Student: How does an antibody grip a surface where oily side chains sit among acidic ones and stretches of exposed loop backbone? That is the problem posed by this site on a carrier domain-containing protein from Opitutae.

The target sequence is: MPSKQEIETLVLETVSLLAKDFEIPTLETPNSDSLLFGPEAPLDSMALVNLIADLEDATLEAFGASITLADEKAMSARTSPFKDVQSITAAIAERL

The starting antibody Fv is: VH: QVQLVQSGAEVKKPGSSVKVSCKASGGTLSIKEDSWVRQAPGQGLEYLGYIFASFDAIRYNQKFKGRVTITADKSTSTAYMELSSLRSEDTAVYYCAREDFDPRGKILGQYWGQGTMVTVSS VL: DVVMTQSPLSLPVTLGQPASISCRSSQSLDRGRHPGFLYWFQQRPGQSPRRLIYKVSNRDSGVPDRFSGSGSGTDFTLKISRVEAEDVGVYYCMQSVKIPRTFGQGTKLEIK

The predicted pose of the binder on its target:
Amino acid sequence: MPSKQEIETLVLETVSLLAKDFEIPTLETPNSDSLLFGPEAPLDSMALVNLIADLEDATLEAFGASITLADEKAMSARTSPFKDVQSITAAIAERL
Amino acid sequence: QVQLVQSGAEVKKPGSSVKVSCKASGGTLSIKEDSWVRQAPGQGLEYLGYIFASFDAIRYNQKFKGRVTITADKSTSTAYMELSSLRSEDTAVYYCAREDFDPRGKILGQYWGQGTMVTVSS
Amino acid sequence: DVVMTQSPLSLPVTLGQPASISCRSSQSLDRGRHPGFLYWFQQRPGQSPRRLIYKVSNRDSGVPDRFSGSGSGTDFTLKISRVEAEDVGVYYCMQSVKIPRTFGQGTKLEIK
């Protein structure tokens, strides 16, 4: 089982690659507190759905686990698990 | 099958507001984005903005910032677009559209409402 | 805003013949490993728009295989291999790489 720090590293790397591809400078060197999706966050809906796919692929590659991030639990949560790096890291950890 | 039904045509005076509804029926568990597009008579399509309600995300075309408000009511499966400080240039057909994604973010389909004619005249 | 420029704006075609519509963006729509976010829509007379193609080349469900999309960078093309009477309408490209999402000015396809 990967540590929370290992999972966060994977999230940060995946977000950085996506940000470079989508030309989003504020996310090219992200940190644990970086906002991803939400009212003031830099990703639009198309970038978010690609990030979800990229993270699921990266998780399978790195940890051998096939997970679904946008499941019923995530969609019904009061606070979106896609809000920031910390939230996505926790959501991945919960599904491993 | 998702169906989108919009509220009826409206005639408004300059300076007033209009609120157009878009009710969805059918469909399954999916990630849903509701967007608004308008078309002035004889003209092309113009994007107003979208709401991705499950993620508390709203994005507006800056051209309309301060005049357009997009909201959604999940309990009634209805999205709303309100345009304030109406001008004659706002005369157009207003469309809602929905994009559905599966839980992995794969595009499943897109659906359009029938359009709502908004006429702004003195 | 990303400007989308279509050509031609008017496209008279003979039934059964191919048609081709060009769309050029003011900025590259390439996004590394991700397909360009370029879309094609059809609007038949008196109807709402309908998406035909998403992410450059993927047909939506129910769209006939005579429609195809291609391109990269700033240059994109919608092709209809054999035009049918039901294809009459206005065709729009749209980008969703930058906010706001923007449409081309439209190409009116008519049977001559």

Tutor: It has to cover the nonpolar patches while supplying partners for the polar groups it takes away from water. All structures here are modeled, and every binding outcome is a prediction drawn from them, not a measurement. Numbering runs sequentially along each chain, with no antibody numbering scheme.

At the start, heavy F52, F55 and F101 cover a largely nonpolar surface that includes target F37, M46, V49 and M75. Heavy E33, heavy Y50 and light R101 hydrogen-bond to target S45, while light R31, R33 and K98 pair with acidic side chains.

Student: What happens in the trial of heavy E33H/Y50T/A57I?

Tutor: The combination is predicted to destabilize the complex greatly, so the start remains the working design. It replaces two partners of target S45 and enlarges the alanine resting against target F37. The variant cannot be placed reliably on the target, so its new contacts are unknown, and no single substitution can take the blame.

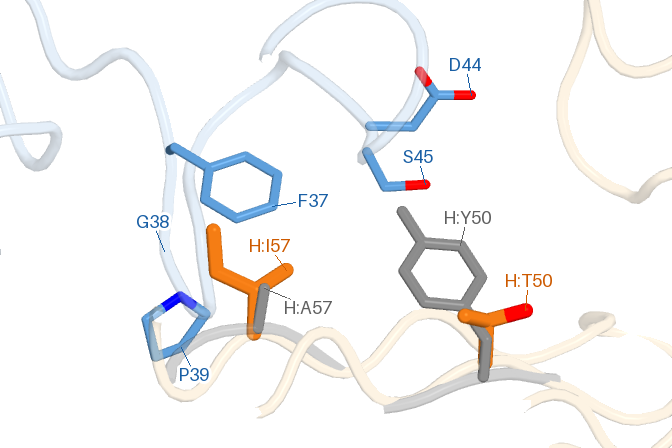
Heavy A57I/Y50T overlaid on the earlier pose near target F37, D44 and S45, with old side chains gray, new ones orange and target residues blue. Here and below, any dashes link polar atoms that lie close in one sampled model; the discussion ignores those that don't recur across predictions.

Student: What about light I99T?

Tutor: Predicted stability is about the same, and isoleucine stays. It lies against target D44, which the smaller threonine only grazes, suggesting that this contact contributes little.

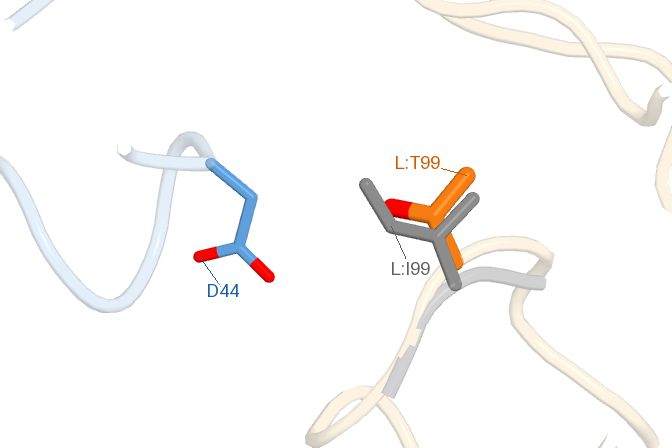
Light I99T beside target D44.

Student: And light R31P?

Tutor: This is predicted to destabilize the complex and is dropped. The arginine, in CDR-L1, lies along target D21, F22 and E23 and forms a salt bridge with E23. The variant's pose is uncertain, but proline cannot supply that charge and may also distort the loop.

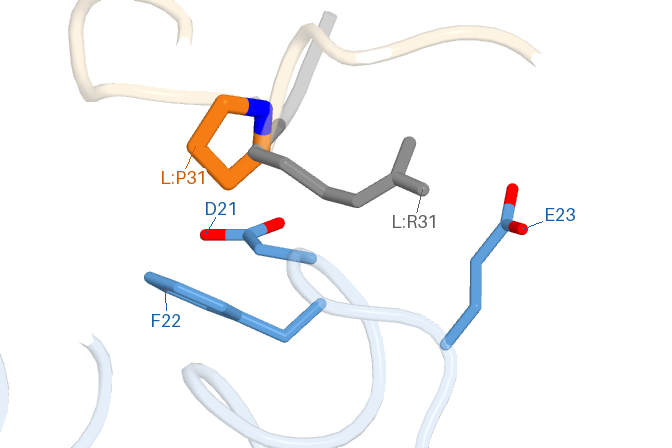
Light R31P with target D21, F22 and E23.

Student: How does light F37Y fare in the same loop?

Tutor: It leaves predicted stability essentially unchanged, so phenylalanine remains. Both rings contact target F22 and M46, and tyrosine turns a packing contact with target N50 into a hydrogen bond. That bond may only repay the cost of removing the hydroxyl from water.

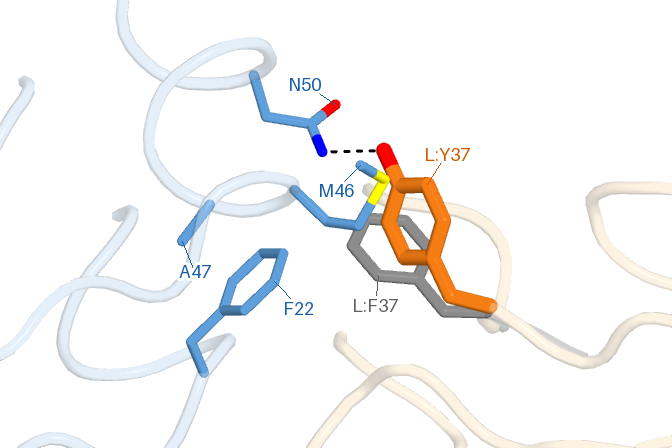
Light F37Y among target F22, M46 and N50.

Student: What does light Y39H do nearby?

Tutor: No real change is predicted, and it is not kept. Tyrosine only brushes target M46 and histidine makes no lasting contact, so little seems to be at stake.

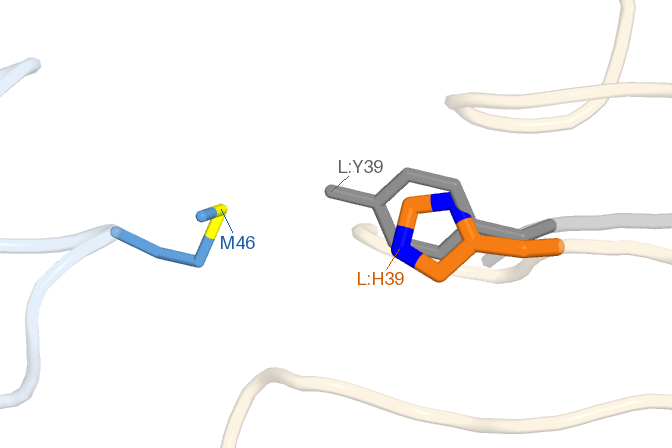
Light Y39H near target M46.

Student: What follows from heavy R59M?

Tutor: It is predicted to destabilize the complex severely, so arginine stays. From CDR-H2, the arginine hydrogen-bonds to the backbone of target G38, A41 and L43. No dependable pose emerges for the variant, but methionine's side chain cannot donate such bonds, which probably explains the loss.

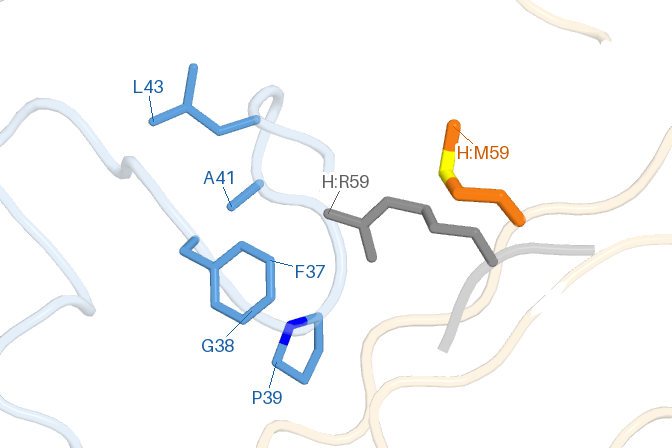
Heavy R59M beside target G38, A41 and L43.

Student: Suppose the substitution is heavy F52W?

Tutor: The prediction is about level, and the working design stands. Tryptophan keeps the contacts with target F37 and S45 and reaches L48. Elsewhere, heavy Y50 loses its packing against target S45, and light R33 its salt bridge to target D21, so gains and losses may cancel.

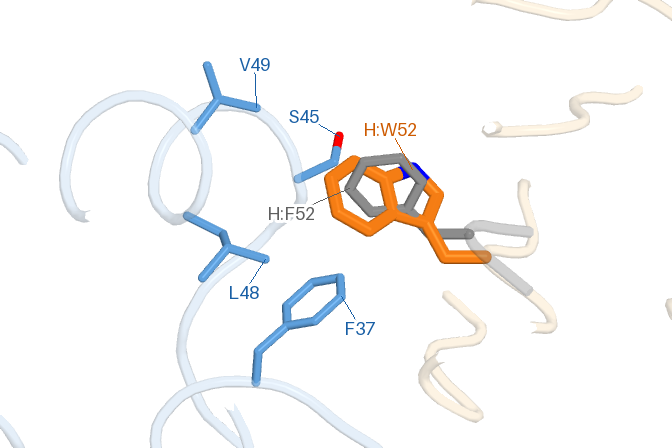
Heavy F52W with target F37, S45 and L48.

Student: And heavy F52M at that same position?

Tutor: Methionine is predicted to stabilize the complex, and it enters the working design. It touches target F37 and S45 just as phenylalanine does, while heavy I31 gains contact with target V49. The direct contacts do not explain the gain, though a flexible chain may let its neighbors settle better than either rigid ring does.

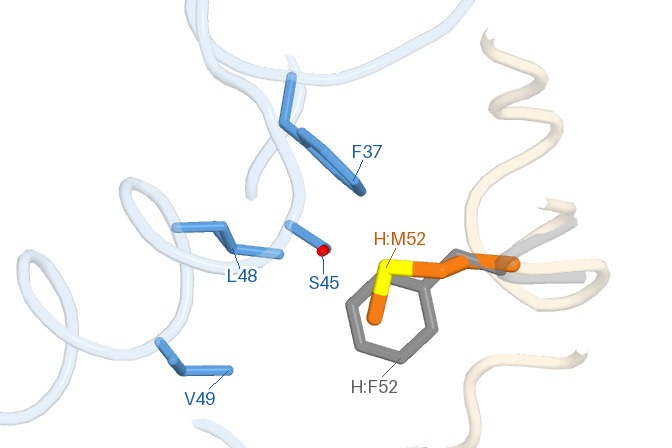
Heavy F52M with target F37, S45 and V49.

Student: With that in place, what does light S96V do?

Tutor: It is predicted to stabilize the complex greatly and is carried forward. Serine in this CDR-L3 position only skims target D44 and M46, whereas valine sits firmly against M46. Light R101 also gains a salt bridge to target D44. A nonpolar partner plausibly suits the methionine better than a hydroxyl does, and the new ion pair may add to the benefit.

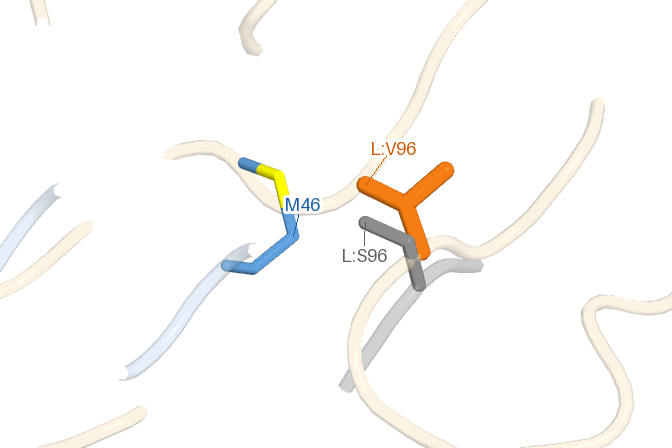
Light S96V beside target M46.

Student: How about heavy D34Y?

Tutor: That one is predicted to destabilize the complex strongly, and aspartate is retained. Neither residue keeps steady contact with the target. Although heavy S54 gains contact with target M75, light R101 loses its bridge to target D44, heavy I31 leaves target V49, and heavy L29 leaves target D71. The effect looks indirect, perhaps because the bulky ring shifts the surrounding loops.

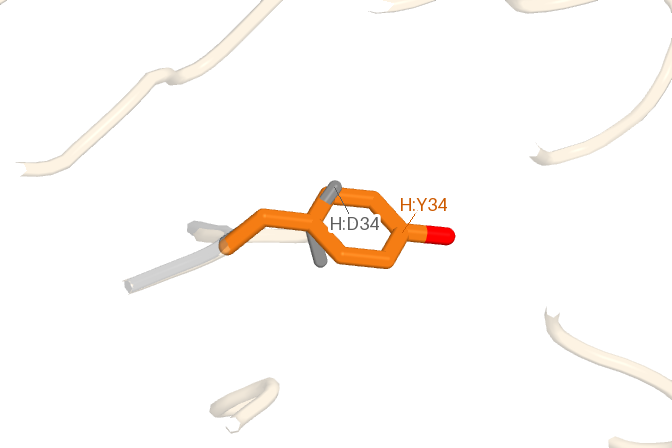
Heavy D34Y, with no target residue close enough to be drawn.

Student: What comes of heavy A57G/R104H together with light P35G?

Tutor: Together they are predicted to stabilize the complex, and all three join the working design. In CDR-H3, histidine trades arginine's salt bridge with target E56 for a hydrogen bond and adds contact with target T68. Heavy G57 largely gives up alanine's contacts with target F37 and G38, while light position 35 has no steady contact either way.

Around them, heavy R59 gains a backbone hydrogen bond to target P42, heavy E33 nestles against target S45, and heavy F55 exchanges target L48 for S80. The glycines may let the loops adjust, but the credit cannot be divided among the substitutions.

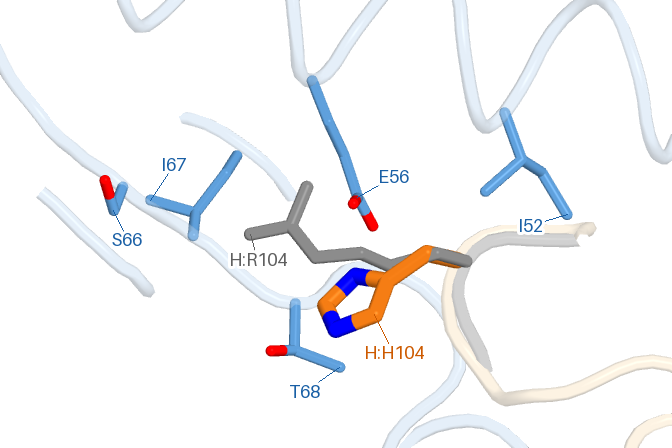
Heavy R104H near target I52, E56 and T68.

Student: What is the effect of heavy P103S next door?

Tutor: Predicted stability hardly moves, and proline stays. Either residue makes only glancing contact with target I52, E56, T68 and A70, so the proline ring seems dispensable here.

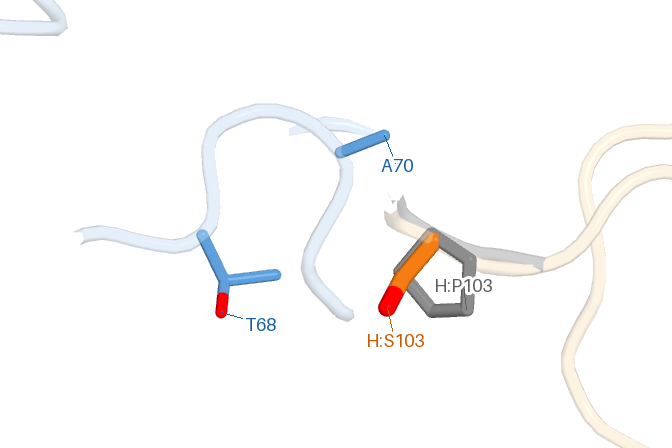
Heavy P103S near target T68 and A70.

Student: And heavy F55D?

Tutor: Aspartate is predicted to destabilize the complex and is left out. Phenylalanine spans target F37, A74, M75, S80 and F82, of which aspartate keeps only F37 and S80. It does hydrogen-bond to S80, but that probably cannot make up for lost coverage and a charge placed in a mostly oily patch.

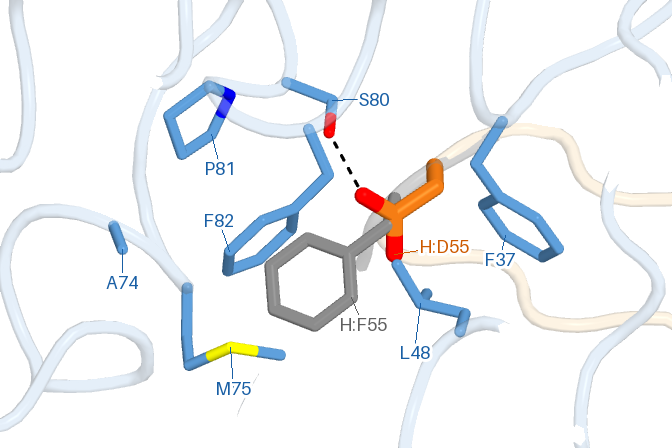
Heavy F55D among target F37, M75, S80 and F82.

Student: How does the trial of heavy D56N/E99Q/F101P turn out?

Tutor: The set is predicted to destabilize the complex, so none of it is adopted. Proline keeps phenylalanine's contact with target V49 but loses M46. Heavy N56 settles against target P39, and heavy Q99, like the glutamate, only grazes target M46. Heavy R59 also loses its bond to target P42. Uncovering the methionine is a plausible cause, though this trial does not isolate it.

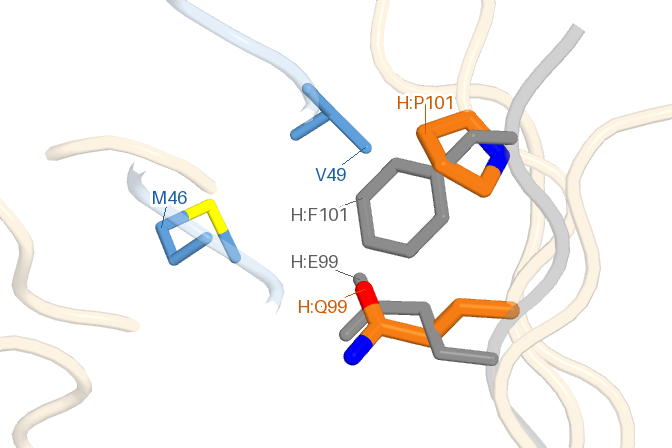
Heavy E99Q/F101P with target M46 and V49.

Student: What about light G32Y?

Tutor: It comes out roughly neutral in the prediction, and glycine remains. Tyrosine makes fuller contact with target D21, and light R33 gains a salt bridge to that residue. Why these additions bring no benefit is not clear from the contacts.

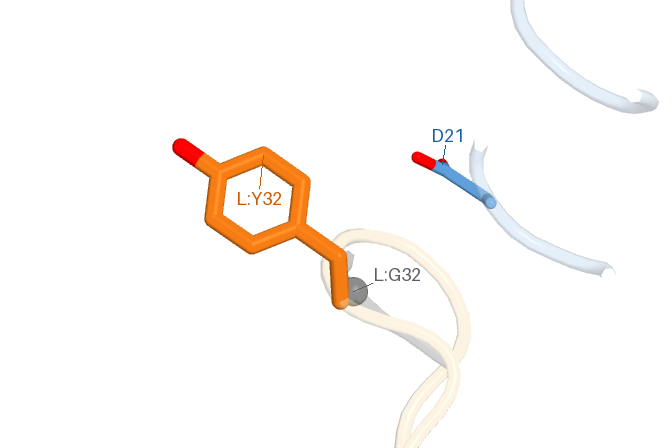
Light G32Y beside target D21.

Student: What happens with heavy F55V/P103F/H104Y?

Tutor: As a group they are predicted to destabilize the complex, and the working design is unchanged. Valine keeps target F37, M75 and F82 and picks up L48, but loses A74 and S80. Heavy F103 meets target T68, A70 and D71, while heavy Y104 touches target E56 without histidine's hydrogen bond or T68 contact. Heavy L29, I31 and E33 lose packing too. The smaller residue at heavy 55, the missing bond or crowding in CDR-H3 could each contribute.

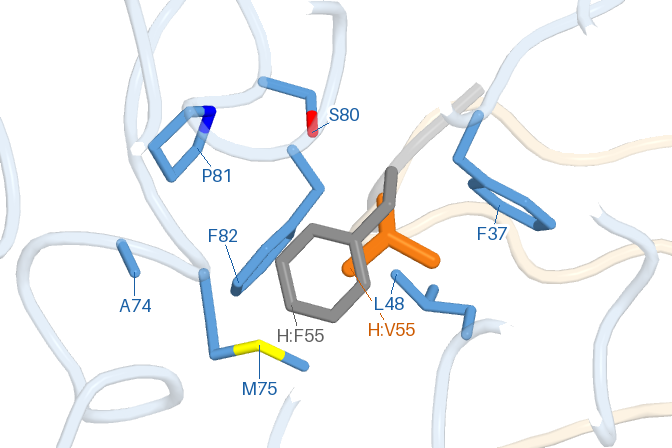
Heavy F55V among target F37, L48, M75 and F82.

Student: And heavy Y50M?

Tutor: The complex is predicted to be about as stable as before, and tyrosine is kept. Methionine only brushes target S45, giving up the backbone hydrogen bond there and the contact with target D44. Heavy R59 meanwhile shifts a backbone bond from target P42 to G38. The tyrosine therefore seems less essential than its contacts suggest.

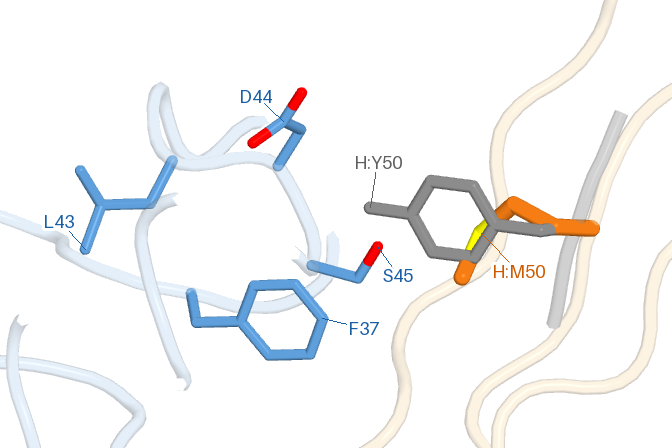
Heavy Y50M near target F37, D44 and S45.

Student: Which design ranks best overall?

Tutor: The one carrying heavy F52M/A57G/R104H and light P35G/S96V. Relative to the start, these substitutions are predicted to stabilize the complex greatly, and the interface is modeled with confidence.

Its sequence is: VH: QVQLVQSGAEVKKPGSSVKVSCKASGGTLSIKEDSWVRQAPGQGLEYLGYIMASFDGIRYNQKFKGRVTITADKSTSTAYMELSSLRSEDTAVYYCAREDFDPHGKILGQYWGQGTMVTVSS VL: DVVMTQSPLSLPVTLGQPASISCRSSQSLDRGRHGGFLYWFQQRPGQSPRRLIYKVSNRDSGVPDRFSGSGSGTDFTLKISRVEAEDVGVYYCMQVVKIPRTFGQGTKLEIK

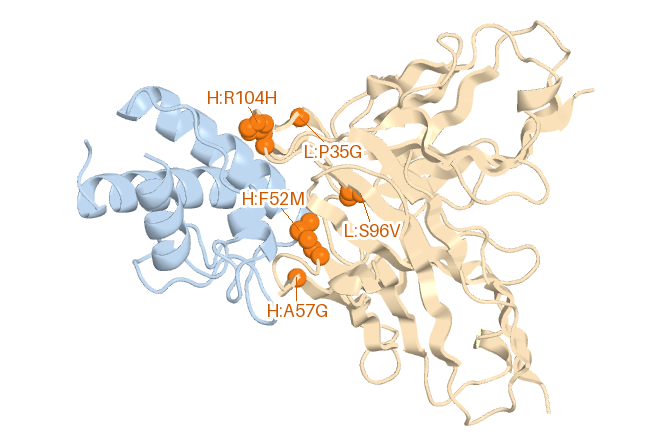
The whole final complex, with the target pale blue, the binder pale orange and side chains that differ from the start as orange spheres.

Student: So what does this target want from a binder?

Tutor: The predictions favor well-fitted nonpolar side chains over its oily surface. That means valine at light 96 against target M46, flexible methionine at heavy 52 against target F37 and S45, and phenylalanine at heavy 55 across target F37, M75 and F82. Phenylalanine at heavy 101 probably helps cover target M46, though that evidence comes from a combined trial.

Around this core, they favor arginine at heavy 59 to bond to the target's loop backbone, and arginine at light 31 to pair with target E23. The best model also has light R101 engaging target D44 and S45. Histidine at heavy 104, facing target E56, is supported only together with the glycines at heavy 57 and light 35.

They argue against an acid at heavy 55, loss of the hydrogen-bond donors at heavy 59, proline at light 31, and a bulky ring at heavy 34, even though that position has no steady target contact. Extra contacts alone, as with tryptophan at heavy 52 or tyrosine at light 32, bring no predicted gain.